# Tuning a minibinder against a bacterial sulfurase

The starting design is an 85-residue helical minibinder that sets an acidic loop against an arginine-rich patch of its target, a sulfurase from Gammaproteobacteria. All structures and binding changes here are computed rather than measured.

Starting design: GLSEEQREAIRAAQEVLQEAMFVIDDELDEDEFVPALMKFFQTGKHREVKDALGLSDEQMSMAFRIALRTDYALTPEQIEKILAQ

Target: MNAQARLFNRYLKNLQPGQLEWIGLRPGRKEPMRIVEQATAIEGLGFEGDHRSQKTPGSARQITLISQEYIQLIEQLIQKPIQPEMLRRNLVLSGINLHALRHQKFQIGDAIFEATAQCHPCGRMEKVLGENGVAAMLGHGGLCAKILQSGKIKLSDPVIKLSGE

Folding the sequences together gives this model.
Amino acid sequence: MNAQARLFNRYLKNLQPGQLEWIGLRPGRKEPMRIVEQATAIEGLGFEGDHRSQKTPGSARQITLISQEYIQLIEQLIQKPIQPEMLRRNLVLSGINLHALRHQKFQIGDAIFEATAQCHPCGRMEKVLGENGVAAMLGHGGLCAKILQSGKIKLSDPVIKLSGE
Amino acid sequence: GLSEEQREAIRAAQEVLQEAMFVIDDELDEDEFVPALMKFFQTGKHREVKDALGLSDEQMSMAFRIALRTDYALTPEQIEKILAQ
């Protein structure tokens, strides 16, 4: 671990927990999201009931997440309300800076995740959010993650960054 | 750290990849996503950017490897398939 990485870890050592605000499952591509109060994360696959969990094992894109704060920023930029299911991310978190989770392990309920890729906005967001929707999401599209330990998660569970990785 | 030239090359690679994401469905499974990126690279946009910045093939290839690995979490095998286009 180089000196910059060690300094970055020092500032993240005592990060306050976030909170799980919203859970959505995607039964299939282009199908409406199913909004739920709890979900089962399956190691290596994704959430039970989400179409991604029936696909490539070990993918870096098993689940997707965004923050309530990013949604609020995007709403301010486009001056329109956003319902979380419009974005088709699985999880909405609050109270934690998503940039602090990049490439980090974190726990929600009984499940452990590792943030992997950025969720880059695709061109469909212009249709979903309207004019300037893609531009408003640049840099704030959320994260992809993989599941390292299976478990149940539910609304209001704390989102806890795990140390050392 | 990275030199300023390396940082500029990585930023340029990130911009090209974001351009790809404007036309690629972000819900594709990995067995569809990697081929879609390969198809995008067949257009030669990455070579146009390399030439505009005056970079060598090696410099631009390294920048794409870093961006694809860090921002897109692709494996080395997947990255080499994409860059072979």

The binder's loop residues D25, D26 and E27, along with E30 and E32 in helix 2, form salt bridges with target arginines. Helix 1 rests against target H120, V134 and L138, while helix 4 reaches target R102, H103 and Q118.

Each mutant is compared with the parent sequence, the best design so far. Residues belong to the binder unless marked as the target's.

## 1. D26N

What is the predicted binding consequence of D26N?

Result: Enhanced binding is predicted. Loop residue 26 trades salt bridges with target R89 and R124 for hydrogen bonds to target R52, H120 and R124. The I24 backbone also gains a bond to target H120. An amide can both donate and accept hydrogen bonds, which may suit this site better than a charge. D26N joins the parent sequence.

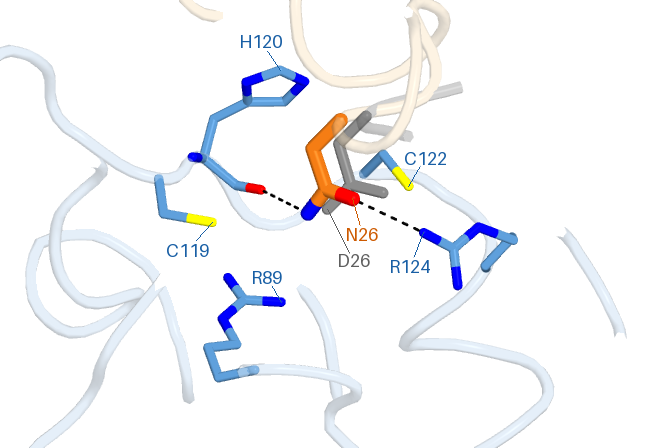
D26N, with the old side chain gray, the new one orange, and target residues including R89, H120 and R124 blue. Only one of the repeated predictions is pictured each time, with dashes for its possible hydrogen bonds; the text counts only contacts that most of the models share.

## 2. D29Y

True or false: D29Y and the parent sequence are predicted to bind about equally?

Result: False; modelled binding is far worse. In the loop, D29 lies against target K55. Tyrosine keeps that contact and adds target R29 and H51, but D25 loses its salt bridge to target R29. The extra contacts apparently cannot make up for removing an acid from basic surroundings.

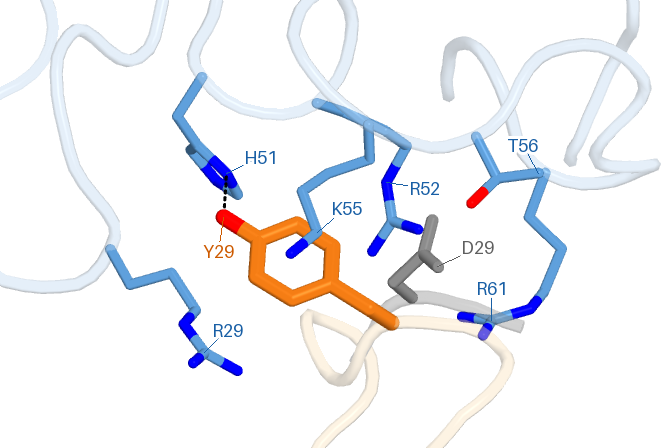
D29Y near target R29, H51 and K55.

## 3. E27D and A73E

How does predicted affinity change with E27D and A73E?

Result: Predicted affinity falls sharply, and the binder cannot be placed reliably. In the parent sequence, loop residue E27 bonds with target H51, R52, R88 and R124, while A73, just past helix 4, rests against target T116 and A117. Either swap could be responsible.

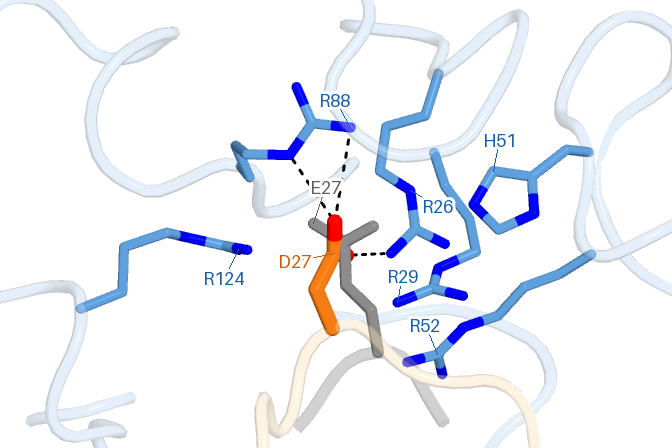
E27D with target H51, R88 and R124.

## 4. D29K

Would you expect D29K to make the binder stick better?

Result: No, predicted binding is much worse. Lysine loses the contact with target K55 and only grazes target H51. A positive charge is plausibly unwelcome beside this basic surface.

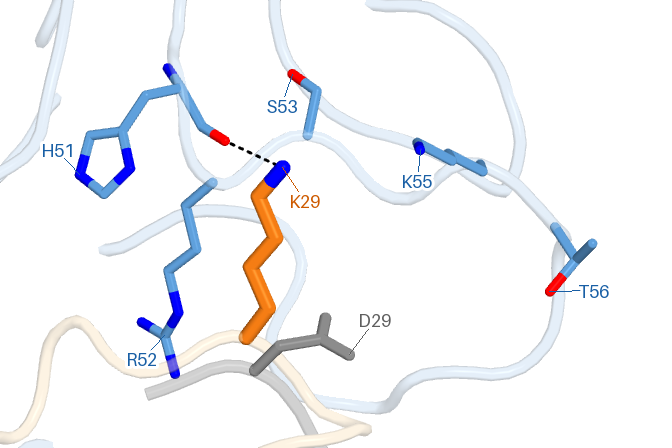
D29K near target H51 and K55.

## 5. D29N

What does D29N do to modelled binding?

Result: Modelled binding is reduced. Asparagine lies against target K55 as aspartate does. With size and contact preserved, the loss suggests that the negative charge itself helps.

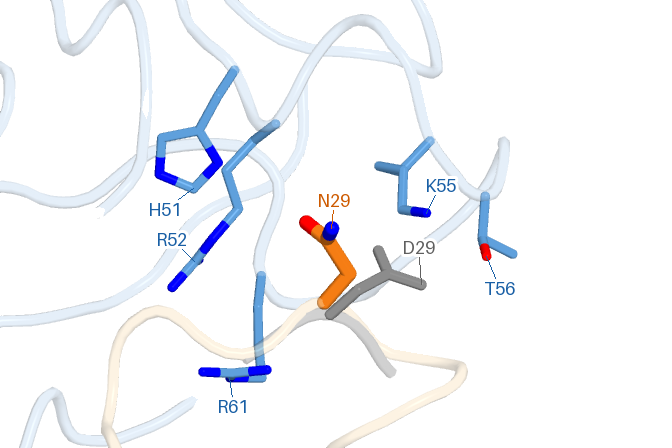
D29N beside target K55 and T56.

## 6. E15Q, F22I and T70E

True or false: E15Q, F22I and T70E together leave predicted binding about the same?

Result: False; the mutant is predicted to bind better. In helix 4, E70 keeps a backbone hydrogen bond to target H103 and adds one to target R102. In helix 1, I22 retains the backbone bond to target G123 but loses phenylalanine's packing against target V134 and L138. Position 15 has no lasting contact either way. No swap can be credited alone, and all three join the parent sequence.

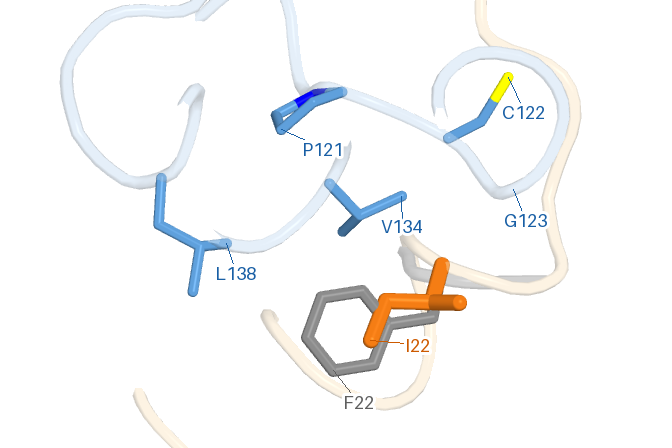
F22I near target G123, V134 and L138.

## 7. I22S, L28F and A73L

What happens to predicted affinity with I22S, L28F and A73L?

Result: It drops steeply, leaving no trustworthy model of the complex. Serine removes hydrophobic surface near target G123, while the other swaps enlarge L28, which brushes target R29 and R52, and A73, beside target T116. Crowding is possible but unconfirmed.

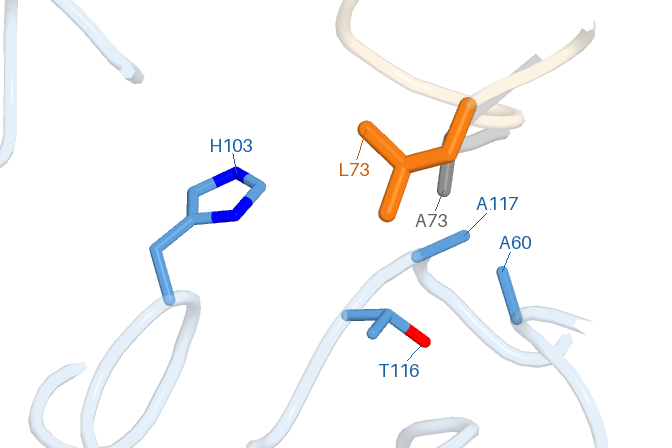
A73L with target T116 and A117.

## 8. E27L, E32D and F33Y

Do E27L, E32D and F33Y improve computed binding?

Result: No, computed binding is far worse, and the binder's position becomes uncertain. Leucine cannot form E27's salt bridges to target R88 and R124. The helix 2 swaps also alter residues touching target R29 and R61, so the blame may be shared.

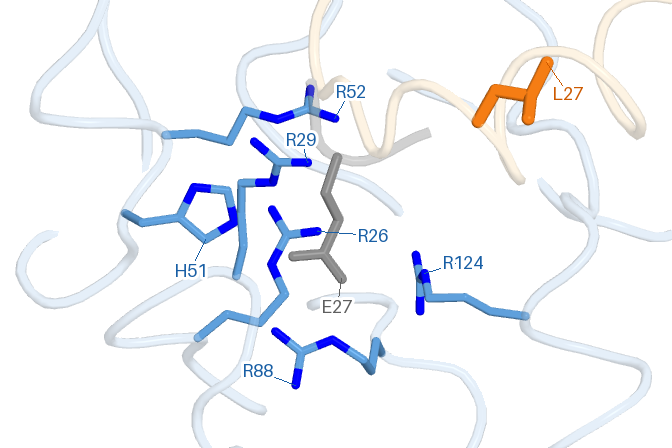
E27L, laid onto the parent's pose, near target R88 and R124.

## 9. Q18M, N26D and E27D

What is the predicted effect of Q18M, N26D and E27D?

Result: Greatly reduced binding is predicted. D26 recovers its original salt bridges, but the hydrogen bonds from positions 21, 24 and 26 to target H120 disappear, consistent with mutant 1. D27 exchanges target H51 and R124 for target R26, and M18 in helix 1 only skims target H120 and L138.

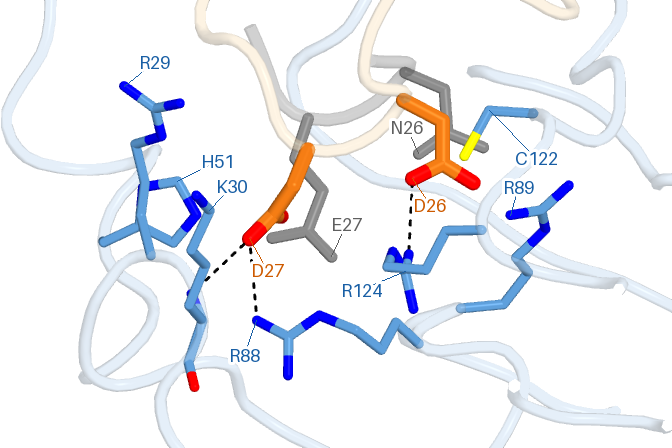
N26D and E27D among target R88, R89 and R124.

## 10. D29L and A73E

True or false: a mutant with D29L and A73E roughly matches the parent sequence in predicted binding?

Result: False; predicted binding is much weaker. L29 leaves target K55 and T56 for target R52, again removing the acid. E73 hydrogen-bonds to target H103, but E70 loses its bond there and D71 loses its salt bridge to target R102. Both swaps may contribute.

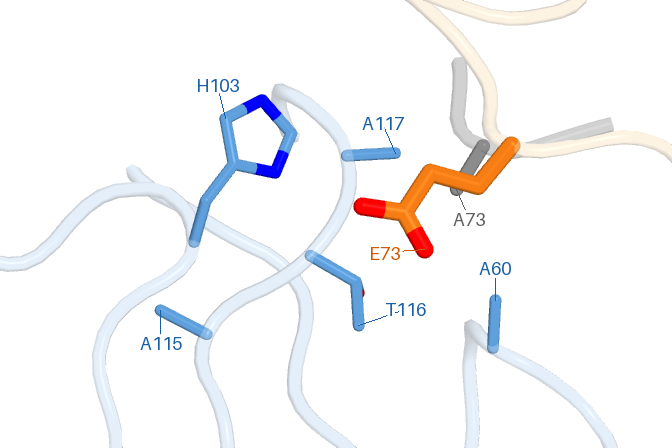
A73E near target H103, T116 and A117.

## 11. M21E, I22F and E70T

How does modelled affinity respond to M21E, I22F and E70T?

Result: Modelled affinity falls a long way. E21 in helix 1 still touches target H120, but positions 21 and 24 lose their backbone bonds to it. F22 keeps the bond to target G123, while T70 loses the one to target H103. Two swaps undo parts of mutant 6, obscuring the cost of M21E.

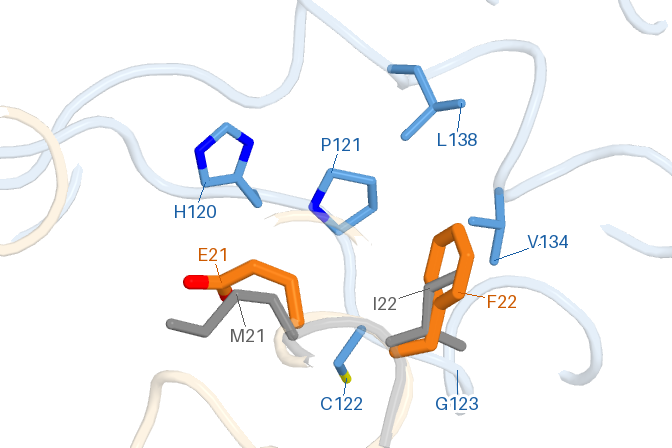
I22F and M21E near target H120, G123 and L138.

## 12. N26L and E70D

Are N26L and E70D predicted to tighten binding?

Result: No, they are predicted to weaken it greatly. Leucine lacks asparagine's hydrogen-bonding amide and finds no stable contact, and neighbouring backbone bonds to target H120 go too. The shorter D70 loses the backbone bond to target H103.

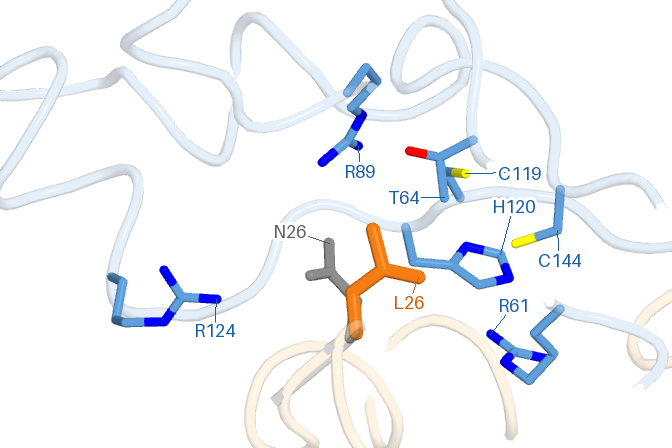
N26L with target R89, H120 and R124.

## 13. E30Y and E32D

What do E30Y and E32D mean for predicted binding?

Result: It is severely reduced, with no dependable binding arrangement. In the parent sequence, E30 bonds with target S59 and R61, and E32 with target R29. Removing one charge and shortening the other side chain probably loosens helix 2's hold.

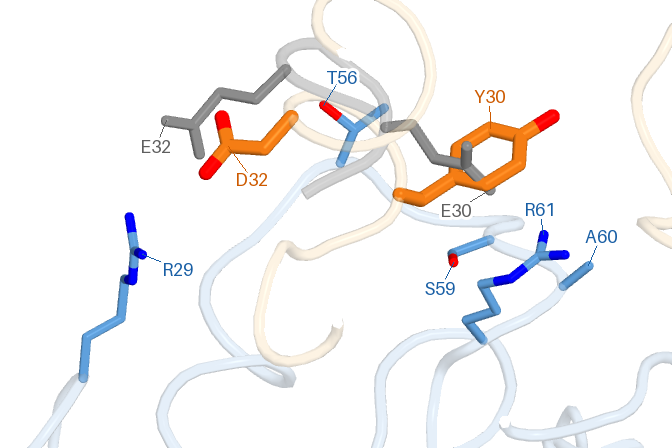
E30Y and E32D with target R29, S59 and R61.

## 14. N26I and E27G

True or false: N26I with E27G makes little difference to modelled binding?

Result: False; modelled binding is far poorer, and where the binder sits is unclear. Neither new residue offers the polar side chain that engages target H120, R88 or R124, so the loop likely loses its anchor.

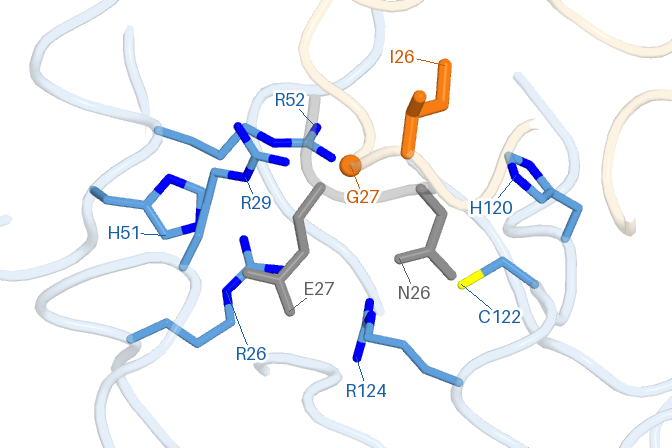
N26I and E27G, laid onto the parent's pose, near target H51, H120 and R124.

## 15. M21Q, E27D and A73E

Which way does predicted affinity move with M21Q, E27D and A73E?

Result: It falls sharply. Q21 touches target H120 without methionine's backbone bond, D27 loses target H51 and R124, and E73 trades target A117 for target H103. Their effects cannot be separated.

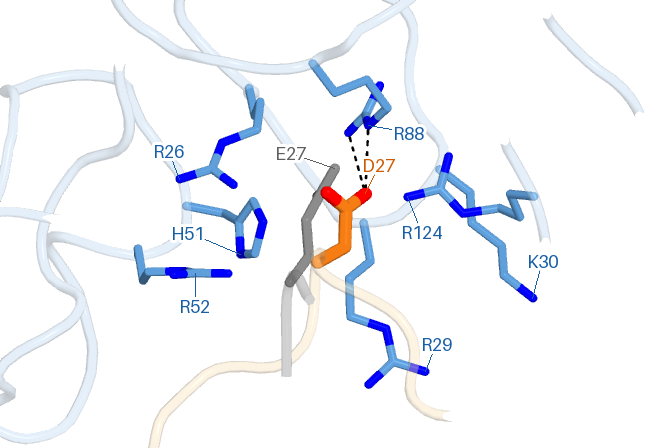
E27D among target R26, R88 and R124.

## 16. Q18M and E27D

Should Q18M and E27D be expected to improve binding?

Result: No, predicted binding is much worse. M18 keeps the contact with target L138. D27 forms salt bridges with target R26, R88 and R124, yet misses target H51, and M21 and I24 lose their backbone bonds to target H120. The shorter acid may pull the loop out of position.

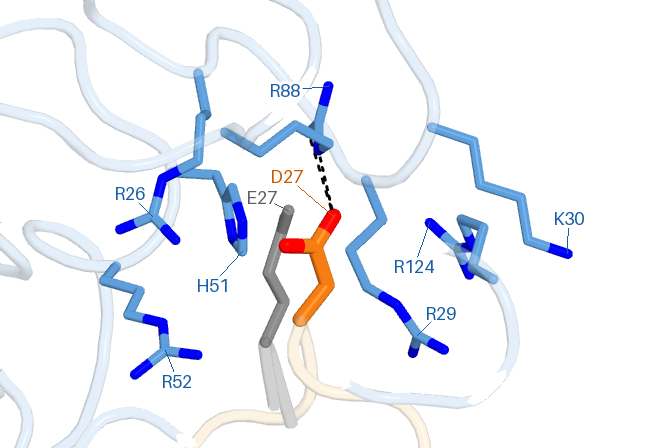
E27D near target R26, H51, R88 and R124.

## 17. V23G and P35A

What is the computed binding consequence of V23G and P35A?

Result: Computed binding is enhanced. Neither position 23 in helix 1 nor position 35 in helix 2 holds a target contact, before or after. E27 gains packing against target R29 as D25 loses its salt bridge there. These contacts do not explain the gain. Both swaps join the parent sequence.

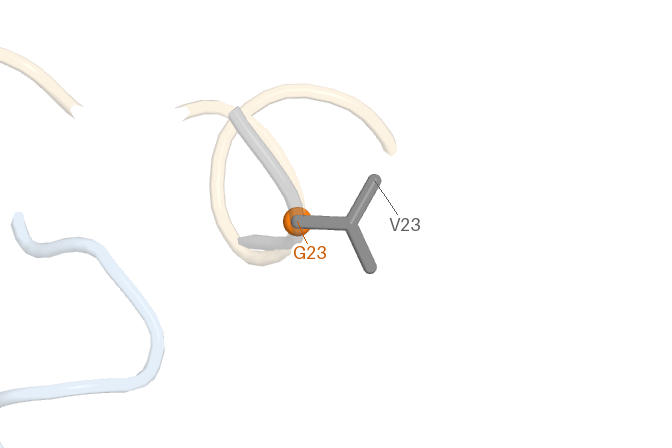
V23G, with no target residue close enough to draw.

## 18. D31E and Y72R

True or false: D31E with Y72R leaves predicted binding roughly unchanged?

Result: False; predicted binding is far worse. E31 in helix 2 turns a glancing contact with target T56 into a hydrogen bond, but R72 in helix 4 loses tyrosine's backbone bond to target R61. M21 and I24 also lose their bonds to target H120. Repulsion between arginines may contribute.

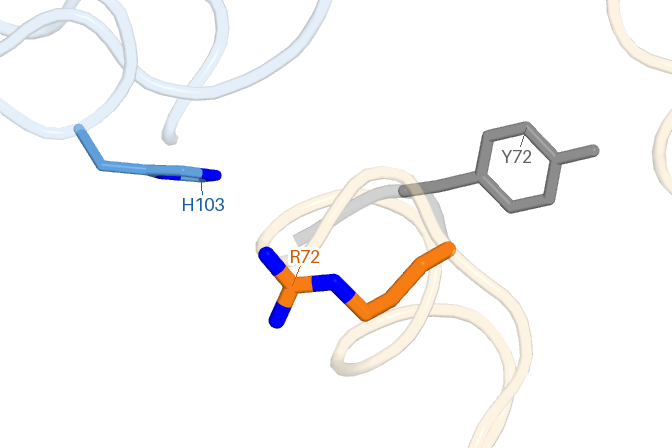
Y72R near target H103, with the old binder laid onto the new pose.

## What this target wants

The best design is mutant 17, which carries E15Q, F22I, V23G, D26N, P35A and T70E. It is predicted to bind far better than the start, with a confidently modelled interface.

Final design: GLSEEQREAIRAAQQVLQEAMIGIDNELDEDEFVAALMKFFQTGKHREVKDALGLSDEQMSMAFRIALREDYALTPEQIEKILAQ

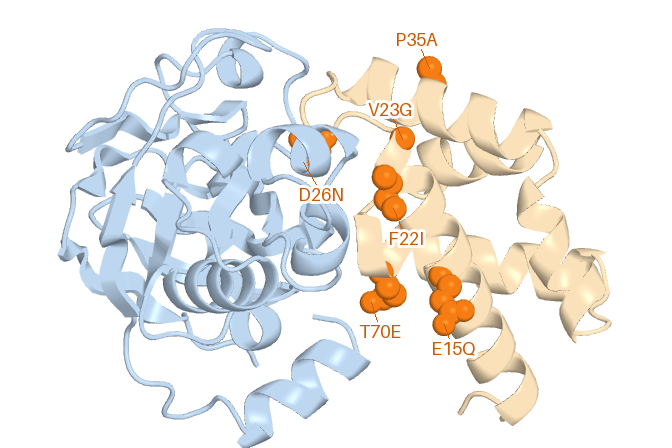
The final complex, target pale blue and binder pale orange, with side chains that differ from the start as orange spheres.

The predictions favor an acidic loop with a neutral amide at position 26, bonding to target H120 and R124. They favor aspartate at 29 and full-length glutamates at 27, 30 and 32, facing target arginines. Only positions 26 and 29 are tested by single swaps, so the other preferences are less certain.

On the flanks, the favored design keeps M21 against target H120, hydrophobic I22 against target V134, and aromatic F33 and Y72 at target R61. Acidic E70 and D71 lie by target R102, and small A73 fits against target T116 and A117.

The predictions argue against removing the acid at 29, shortening or neutralizing E27, making 26 acidic or hydrophobic, enlarging A73, or adding positive charge at the interface. Many poorer mutants lose backbone hydrogen bonds to target H120, and preserving these appears more useful than gaining salt bridges elsewhere.